# Editing a nanobody against a HicB-like antitoxin

The target was a HicB-like antitoxin domain-containing protein from Blautia obeum: MNYCIVMKYSAKGNCYIVTVPDLPGCMADERTPNEAFENVKNVIQEWIDTAKTAGREVPEPSFGQDNF

The starting binder was a nanobody (VHH): QVQLVESGGGPVEAGGSLRLSCAASGRINRFYIMAWFRQAPGKEREFLSVLNLADGSTSIADSVKGRFTMSRDPAKITVYLQMNGLKPEDTAVYYCAAIRAFFAELAGEPKIYRDWGQGTQVTVSS

A model of the two together, with the target as the first chain:
Amino acid sequence: MNYCIVMKYSAKGNCYIVTVPDLPGCMADERTPNEAFENVKNVIQEWIDTAKTAGREVPEPSFGQDNF
Amino acid sequence: QVQLVESGGGPVEAGGSLRLSCAASGRINRFYIMAWFRQAPGKEREFLSVLNLADGSTSIADSVKGRFTMSRDPAKITVYLQMNGLKPEDTAVYYCAAIRAFFAELAGEPKIYRDWGQGTQVTVSS
């Protein structure tokens, strides 16, 4: 798994929200950053599995690669 | 994972009403959609309705629009299917299903749903 993730704190929800820019709709939240990081791996795999079941292409990782 | 338990099915006279419930537990949250399907004997599962847990928005199949309404208990993850004006053609096993809302346009596709309830029988007599 080599997708870029974006994690931010939501003060309104008092949680950390993770999105995956290359995988639209792939999102997770948890109370702590460690839990959010642990969970996002599973959510990415669920996204990929669902896309394959539906006959959808799985985008290659591209976001944030070498963009310093 | 997610557990789903349907209830509220049973026999009903034509023209009558039933309210089905689906209680969800486990690792389910606002990133999920919950849907109702039905399956009559010898037929494929038919999409009826879906609810987005994030904002409570619903979509309902044209075949039952005006007769069926989907809603949610605001205090817990329980969804309902209110079925009015029931017909013998509505006789089926009714299923609740859930999945993460990755692809909104696929909500009507039974094959993408990973979590299903056991189903509840609705039998409409004439």
């Amino acid at each position: 798994m080599n997708y870029c993730i974006v994690m931010k704190y939501s003060a309104k929800g008092n949680c950390y929200i993770v999105t995956v820019p290359d995988l639209p709709g792939c999102m997770a939240d948890e109370r702590t950053p460690n839990e959010a990081f642990e969970n996002v791996k599973n959510v990415i795999q669920e996204w990929i599995d669902t896309a394959k079941t539906a006959g959808r292409e799985v985008p290659e990782p591209s976001f944030g690669q070498d963009n310093f | 994972q997610v557990q789903l338990v349907e209830s509220g099915g049973g026999p009903v006279e034509a023209g009558g009403s039933l309210r089905l419930s689906c209680a969800a537990s486990g690792r389910i949250n606002r990133f999920y959609i919950m849907a109702w399907f039905r399956q009559a004997p010898g037929k494929e599962r038919e999409f009826l309705s879906v609810l987005n847990l994030a904002d409570g928005s619903t979509s309902i199949a044209d075949s039952v629009k005006g007769r069926f309404t989907m809603s949610r208990d605001p205090a817990k993850i329980t969804v309902y299917l209110q079925m009015n004006g029931l017909k013998p053609e509505d006789t089926a096993v009714y299923y609740c299903a859930a999945i993460r809302a990755f692809f909104a346009e696929l909500a009507g596709e039974p094959k993408i749903y990973r979590d299903w309830g056991q189903g509840t029988q609705v039998t409409v007599s004439s």

Numbering runs sequentially along each chain, with no antibody scheme. All structures and binding effects here are model predictions, and experiments could tell a different story.

The site combined a helix (target V43, E46, W47, T50, A51, T53 and A54), nearby loop residues (C26 and R56) and a strand (M27 to E30). The binder's CDR3 covered the helix with F102 and F103, while its R100 and E105 formed salt bridges with target E46 and R56. In CDR1, F31 lay along the strand, and R27 and R30 paired with target E30 and D29.

Each mutant was built on and compared with the best design so far, called the reference.

## A101N/E105D

What A101N/E105D did, basically, was boost predicted binding. In CDR3, N101 only grazed target G25, as alanine had. D105 kept the salt bridge to target R56 but lost glutamate's additional side-chain contact, and binder L106 now leaned against that arginine. The shorter acid may have made room for the leucine, though neither edit was tested alone. This mutant became the reference.

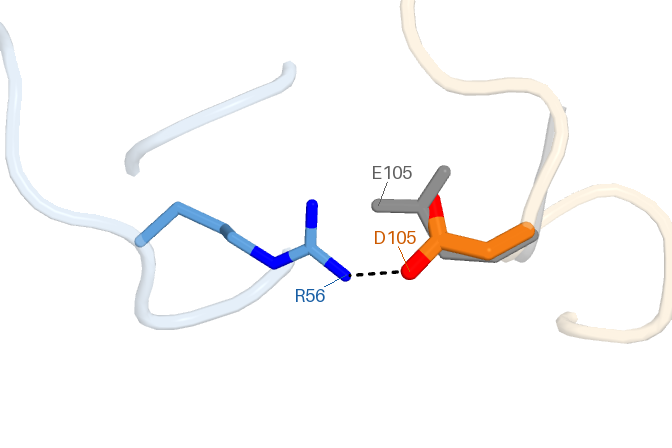
E105D beside target R56, with the old side chain in gray, the new one in orange and target residues in blue. Here and below, any dashes link polar atoms that lie close in one sampled model; the discussion ignores those that don't recur across predictions.

## F31I/A107I

Carrying F31I/A107I, the binder was predicted to bind worse than the reference. F31 had spanned target M27, A28 and D29, whereas isoleucine reached only M27. Position 107 in CDR3 had no steady contact either way, and binder F102 lost touch with target T50. Reduced strand coverage was a plausible cause, but this pair could not establish that. Both edits were dropped.

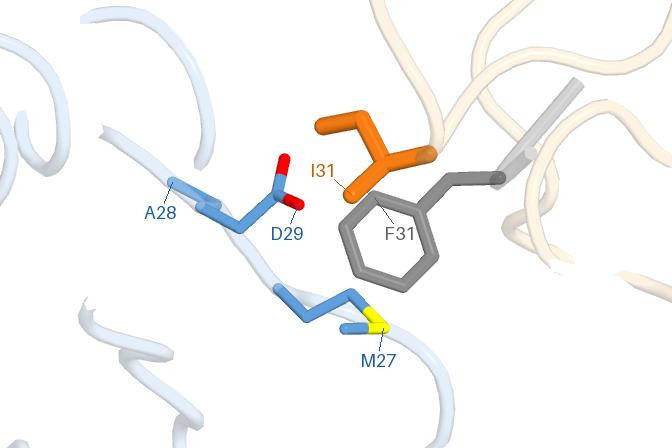
F31I with target M27, A28 and D29.

## R27T/R114K

The modelled grip of R27T/R114K on the target neither tightened nor loosened. Threonine gave up the CDR1 salt bridge to target E30, and lysine lost the CDR3 hydrogen bond to target T50. Such polar contacts often add little because water competes for the same groups. The reference stayed.

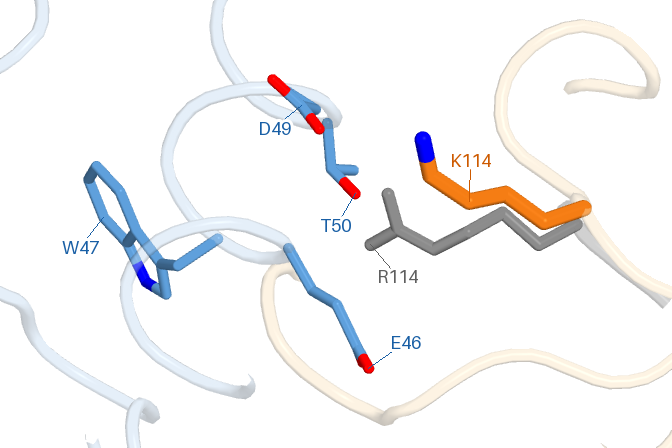
R114K with target E46, W47, D49 and T50.

## F102V/F103Y

Predicted binding after F102V/F103Y was far worse than that of the reference, and the mutant could not be placed reliably on the target. F102 had nestled among target C26, V43, E46, W47 and T50, with F103 against W47, T50 and A51. Valine offers much less surface, and tyrosine brings a hydroxyl to a largely nonpolar patch. Either could have hurt, and neither was kept.

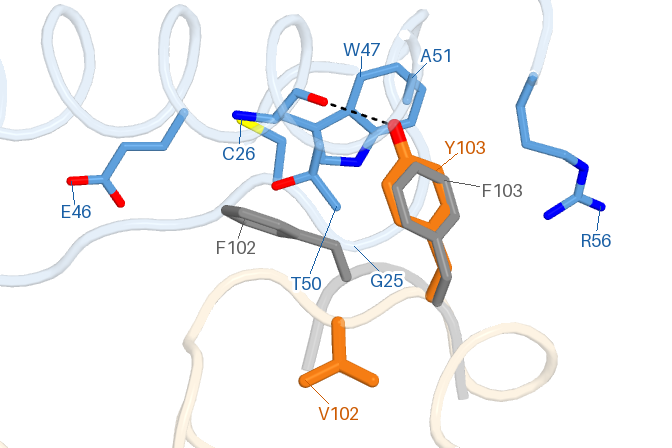
F102V/F103Y with target G25, C26, E46, W47, T50, A51 and R56.

## F102W/K111N

For F102W/K111N, the computed consequence was a large loss of binding. Tryptophan kept most of phenylalanine's neighbours and hydrogen-bonded to the backbone of target G25, while N111 still touched target T53. Binder L106 gained contact with target A54, but in CDR1, R30 lost its salt bridge and F31 lost target A28 and D29. The larger ring may have shifted the binder off the strand, although K111N could have contributed. The pair was discarded.

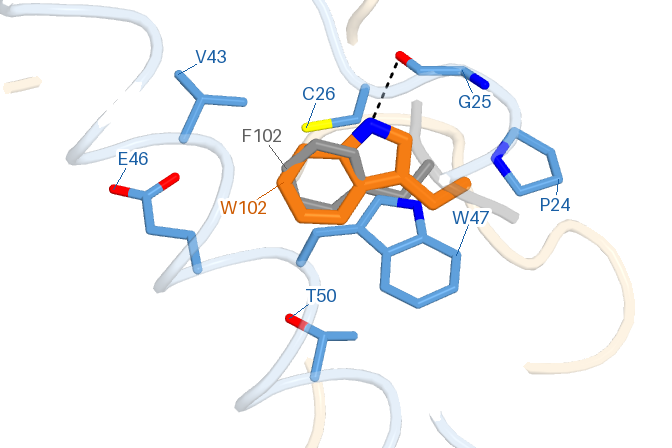
F102W with target P24, G25, C26, V43, E46, W47 and T50.

## I99G/A104P

The complex with I99G/A104P was predicted to be tighter than the reference. I99 had only brushed target T50, and neither new residue made a steady contact, so contacts did not explain the gain. Glycine permits unusual backbone angles and proline restricts them, so CDR3 may have adopted its bound shape more easily. This became the reference.

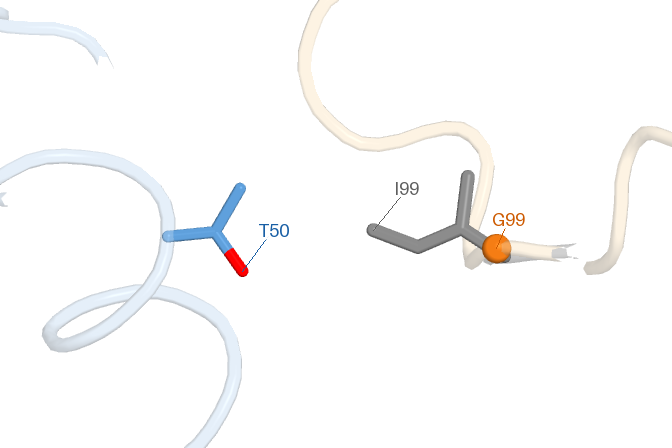
I99G beside target T50.

## F31I

What F31I did alone was reduce predicted binding. Once again, contact with target A28 and D29 disappeared and only M27 remained. A flat ring apparently covered this strand better than a branched side chain, even a hydrophobic one. F31 stayed.

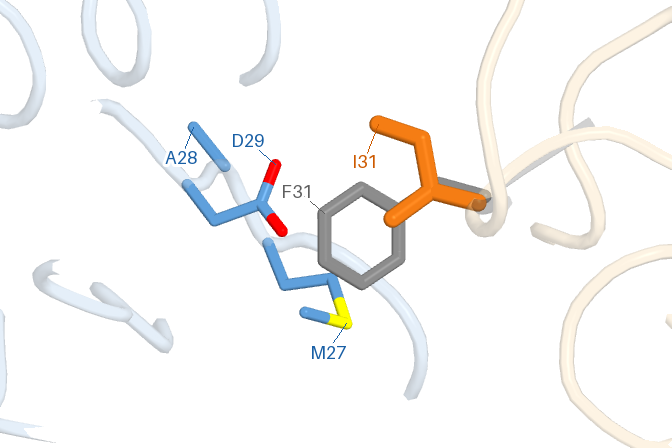
F31I beside target M27, A28 and D29.

## R114N

With R114N, the binder was expected to bind about as well as the reference. Arginine had by now only skimmed target E46, and asparagine skimmed T50 instead. As with the earlier lysine, this suggested a tolerant position at the rim. The edit was not adopted.

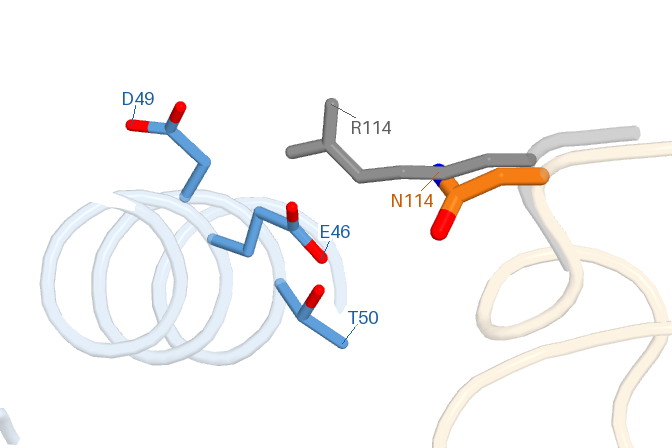
R114N with target E46, D49 and T50.

## R100N/F103S

The predicted grip of R100N/F103S loosened sharply. Asparagine traded arginine's contact with target V43 and salt bridge to E46 for hydrogen bonds to the E46 backbone and T50. Serine abandoned target W47, T50 and A51, merely grazing R56, and binder F102 lost target V43 and E46.

CDR1 gained ground: N29 hydrogen-bonded to the target M27 backbone, R30 lay against target D29, and F31 reached target I17. These gains apparently could not offset the weakened hydrophobic core. The reference stayed.

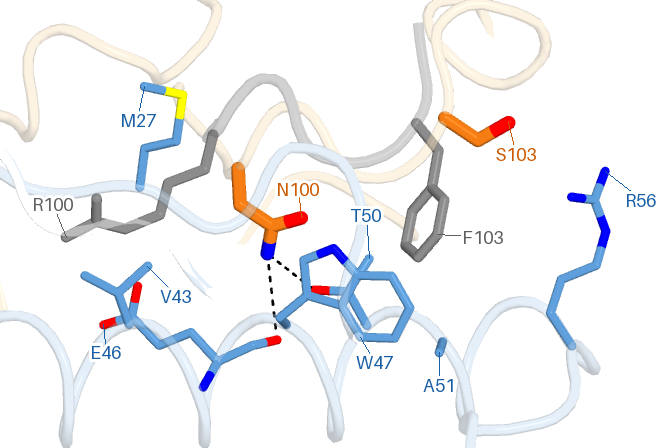
R100N/F103S with target M27, V43, E46, W47, T50, A51 and R56.

## R30F/F102H

Computed binding after R30F/F102H was far below that of the reference. F30 lost the salt bridge to target D29 and hardly reached I17, although binder N29 picked up a hydrogen bond to target D29. The smaller, more polar H102 bonded to the target G25 backbone and retained E46 and W47, but lost C26, V43 and T50. As with tryptophan, a bond to G25 came without a rescue. Blame could not be divided between the edits, and both were dropped.

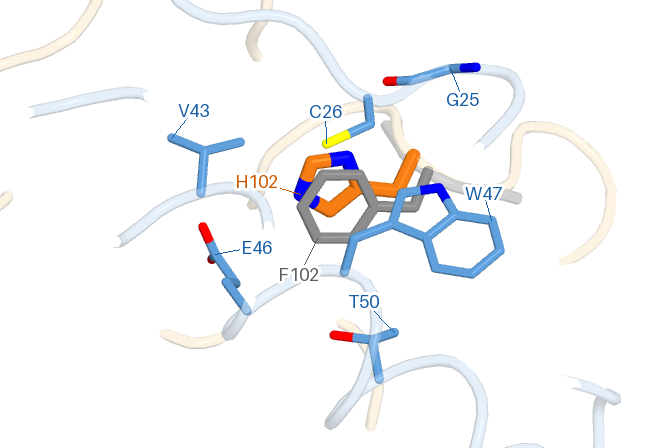
F102H with target G25, C26, V43, E46, W47 and T50.

## R100G

For R100G, the predicted result was a gain in binding. Glycine gave up the salt bridge to target E46 and the contact with V43. In exchange, binder N29 bonded to the target M27 backbone, R30 settled against target D29, and F31 reached target I17.

The same CDR1 contacts had appeared with R100N/F103S, suggesting that the long arginine had held CDR1 away from the strand. This time both CDR3 phenylalanines were still present. R100G became the reference.

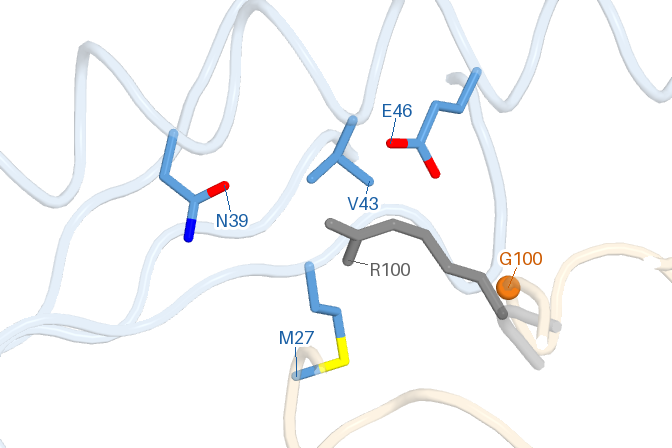
R100G with target M27, N39, V43 and E46.

## F103E/D105W

The F103E/D105W complex was predicted to be far weaker than the reference, with no trustworthy binding mode. F103 had rested against target W47, T50, A51 and R56, and D105 had paired with R56. The edits put a charge where a nonpolar ring had been and a bulky ring in place of the salt-bridging acid. Both looked like poor matches, and neither was retained.

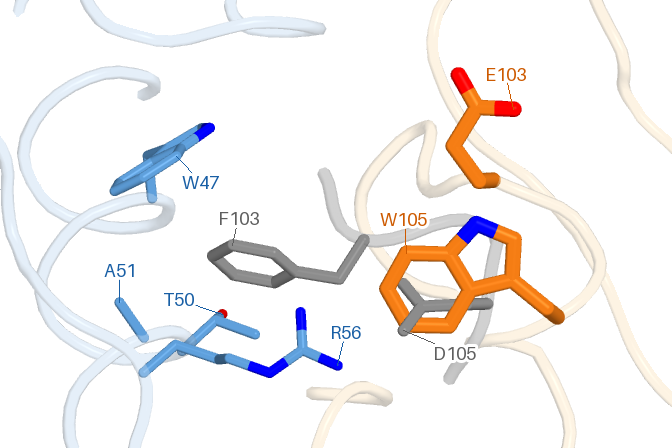
F103E/D105W laid onto the earlier design's pose, with target W47, T50, A51 and R56.

## I112P

What I112P did was cut predicted binding severely. This CDR3 isoleucine had sat against target T50, which proline scarcely touched. That seemed a small change for so large an effect, so proline may also have distorted the loop backbone. I112 stayed.

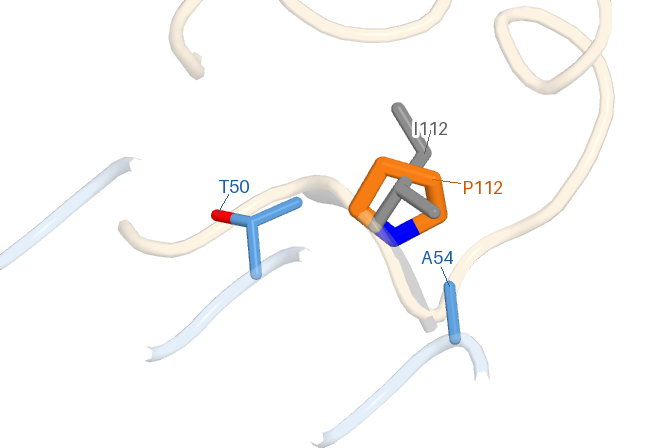
I112P with target T50 and A54.

## N29I

Carrying N29I, the binder was modelled to bind worse than the reference. Asparagine's hydrogen bond to the target M27 backbone gave way to glancing contacts with target M27, N39 and V43. An exposed strand edge offers polar backbone groups that a hydrocarbon side chain cannot satisfy, which probably explained the loss. The edit was rejected.

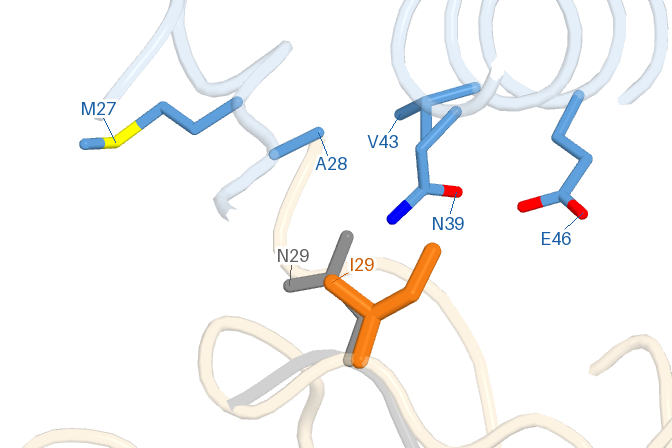
N29I with target M27, A28, N39, V43 and E46.

## R27H

The computed grip of R27H was about unchanged. Arginine had formed salt bridges with target D29 and E30 and a hydrogen bond to the D29 backbone, while histidine only brushed E30. Together with the earlier threonine, this suggested that those interactions added little. The reference stayed.

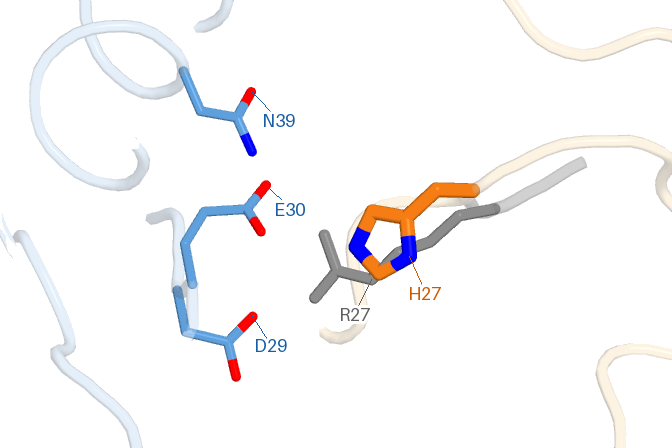
R27H with target D29, E30 and N39.

## N29F/F31Y

Predicted binding after N29F/F31Y was worse than that of the reference. F29 made real contact with target N39 and V43 but, like isoleucine, gave up the backbone hydrogen bond. Y31 kept target M27, A28 and D29 but lost I17. Either loss could have mattered, and the pair was dropped.

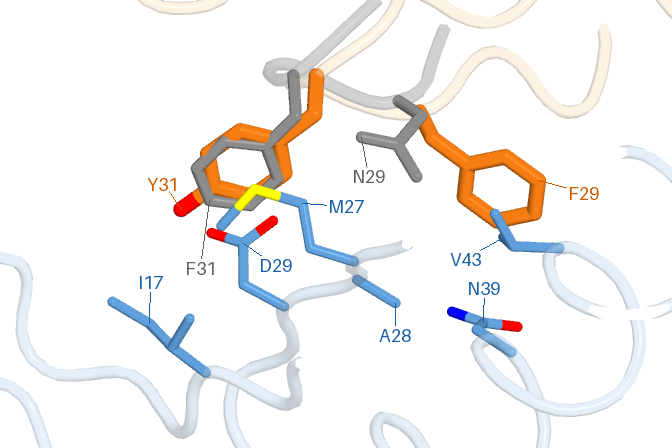
N29F/F31Y with target I17, M27, A28, D29, N39 and V43.

## The final design

The best design was the R100G mutant, carrying I99G/R100G/A101N/A104P/E105D in all. It was predicted to bind far better than the start, with a confidently modelled interface.

Its sequence was: QVQLVESGGGPVEAGGSLRLSCAASGRINRFYIMAWFRQAPGKEREFLSVLNLADGSTSIADSVKGRFTMSRDPAKITVYLQMNGLKPEDTAVYYCAAGGNFFPDLAGEPKIYRDWGQGTQVTVSS

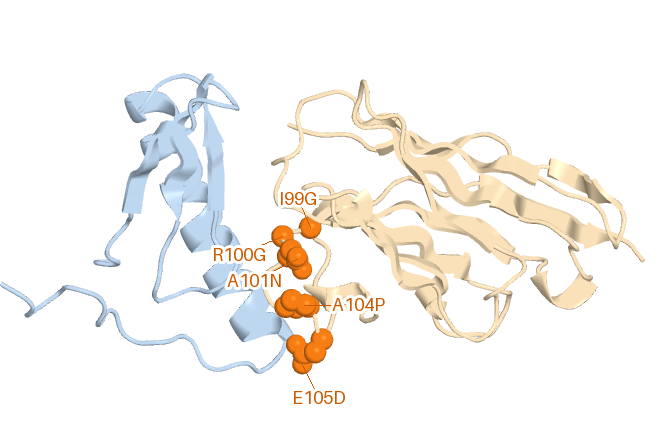
The whole final complex, with the target in pale blue, the binder in pale orange and side chains that differ from the start as orange spheres.

## What this target wants

The predictions favored phenylalanines at binder 102 and 103, covering the helix around target V43, W47, T50 and A51. Every mutant that replaced either fared far worse, though each carried another edit too. Beside them, the favored design had I112 against target T50, and D105 and L106 against target R56.

Along the strand, the predictions favored a flat, nonpolar ring at binder 31 and a hydrogen-bonding asparagine at 29, with R30 retained opposite target D29. Glycine at 100 seemed to let CDR1 settle in, while binder positions 27 and 114 tolerated the changes tried.

The predictions argued against proline at 112, hydrophobic residues at 29 and isoleucine at 31. They also argued against preserving a salt bridge for its own sake, since giving up the one at binder 100 improved modelled binding.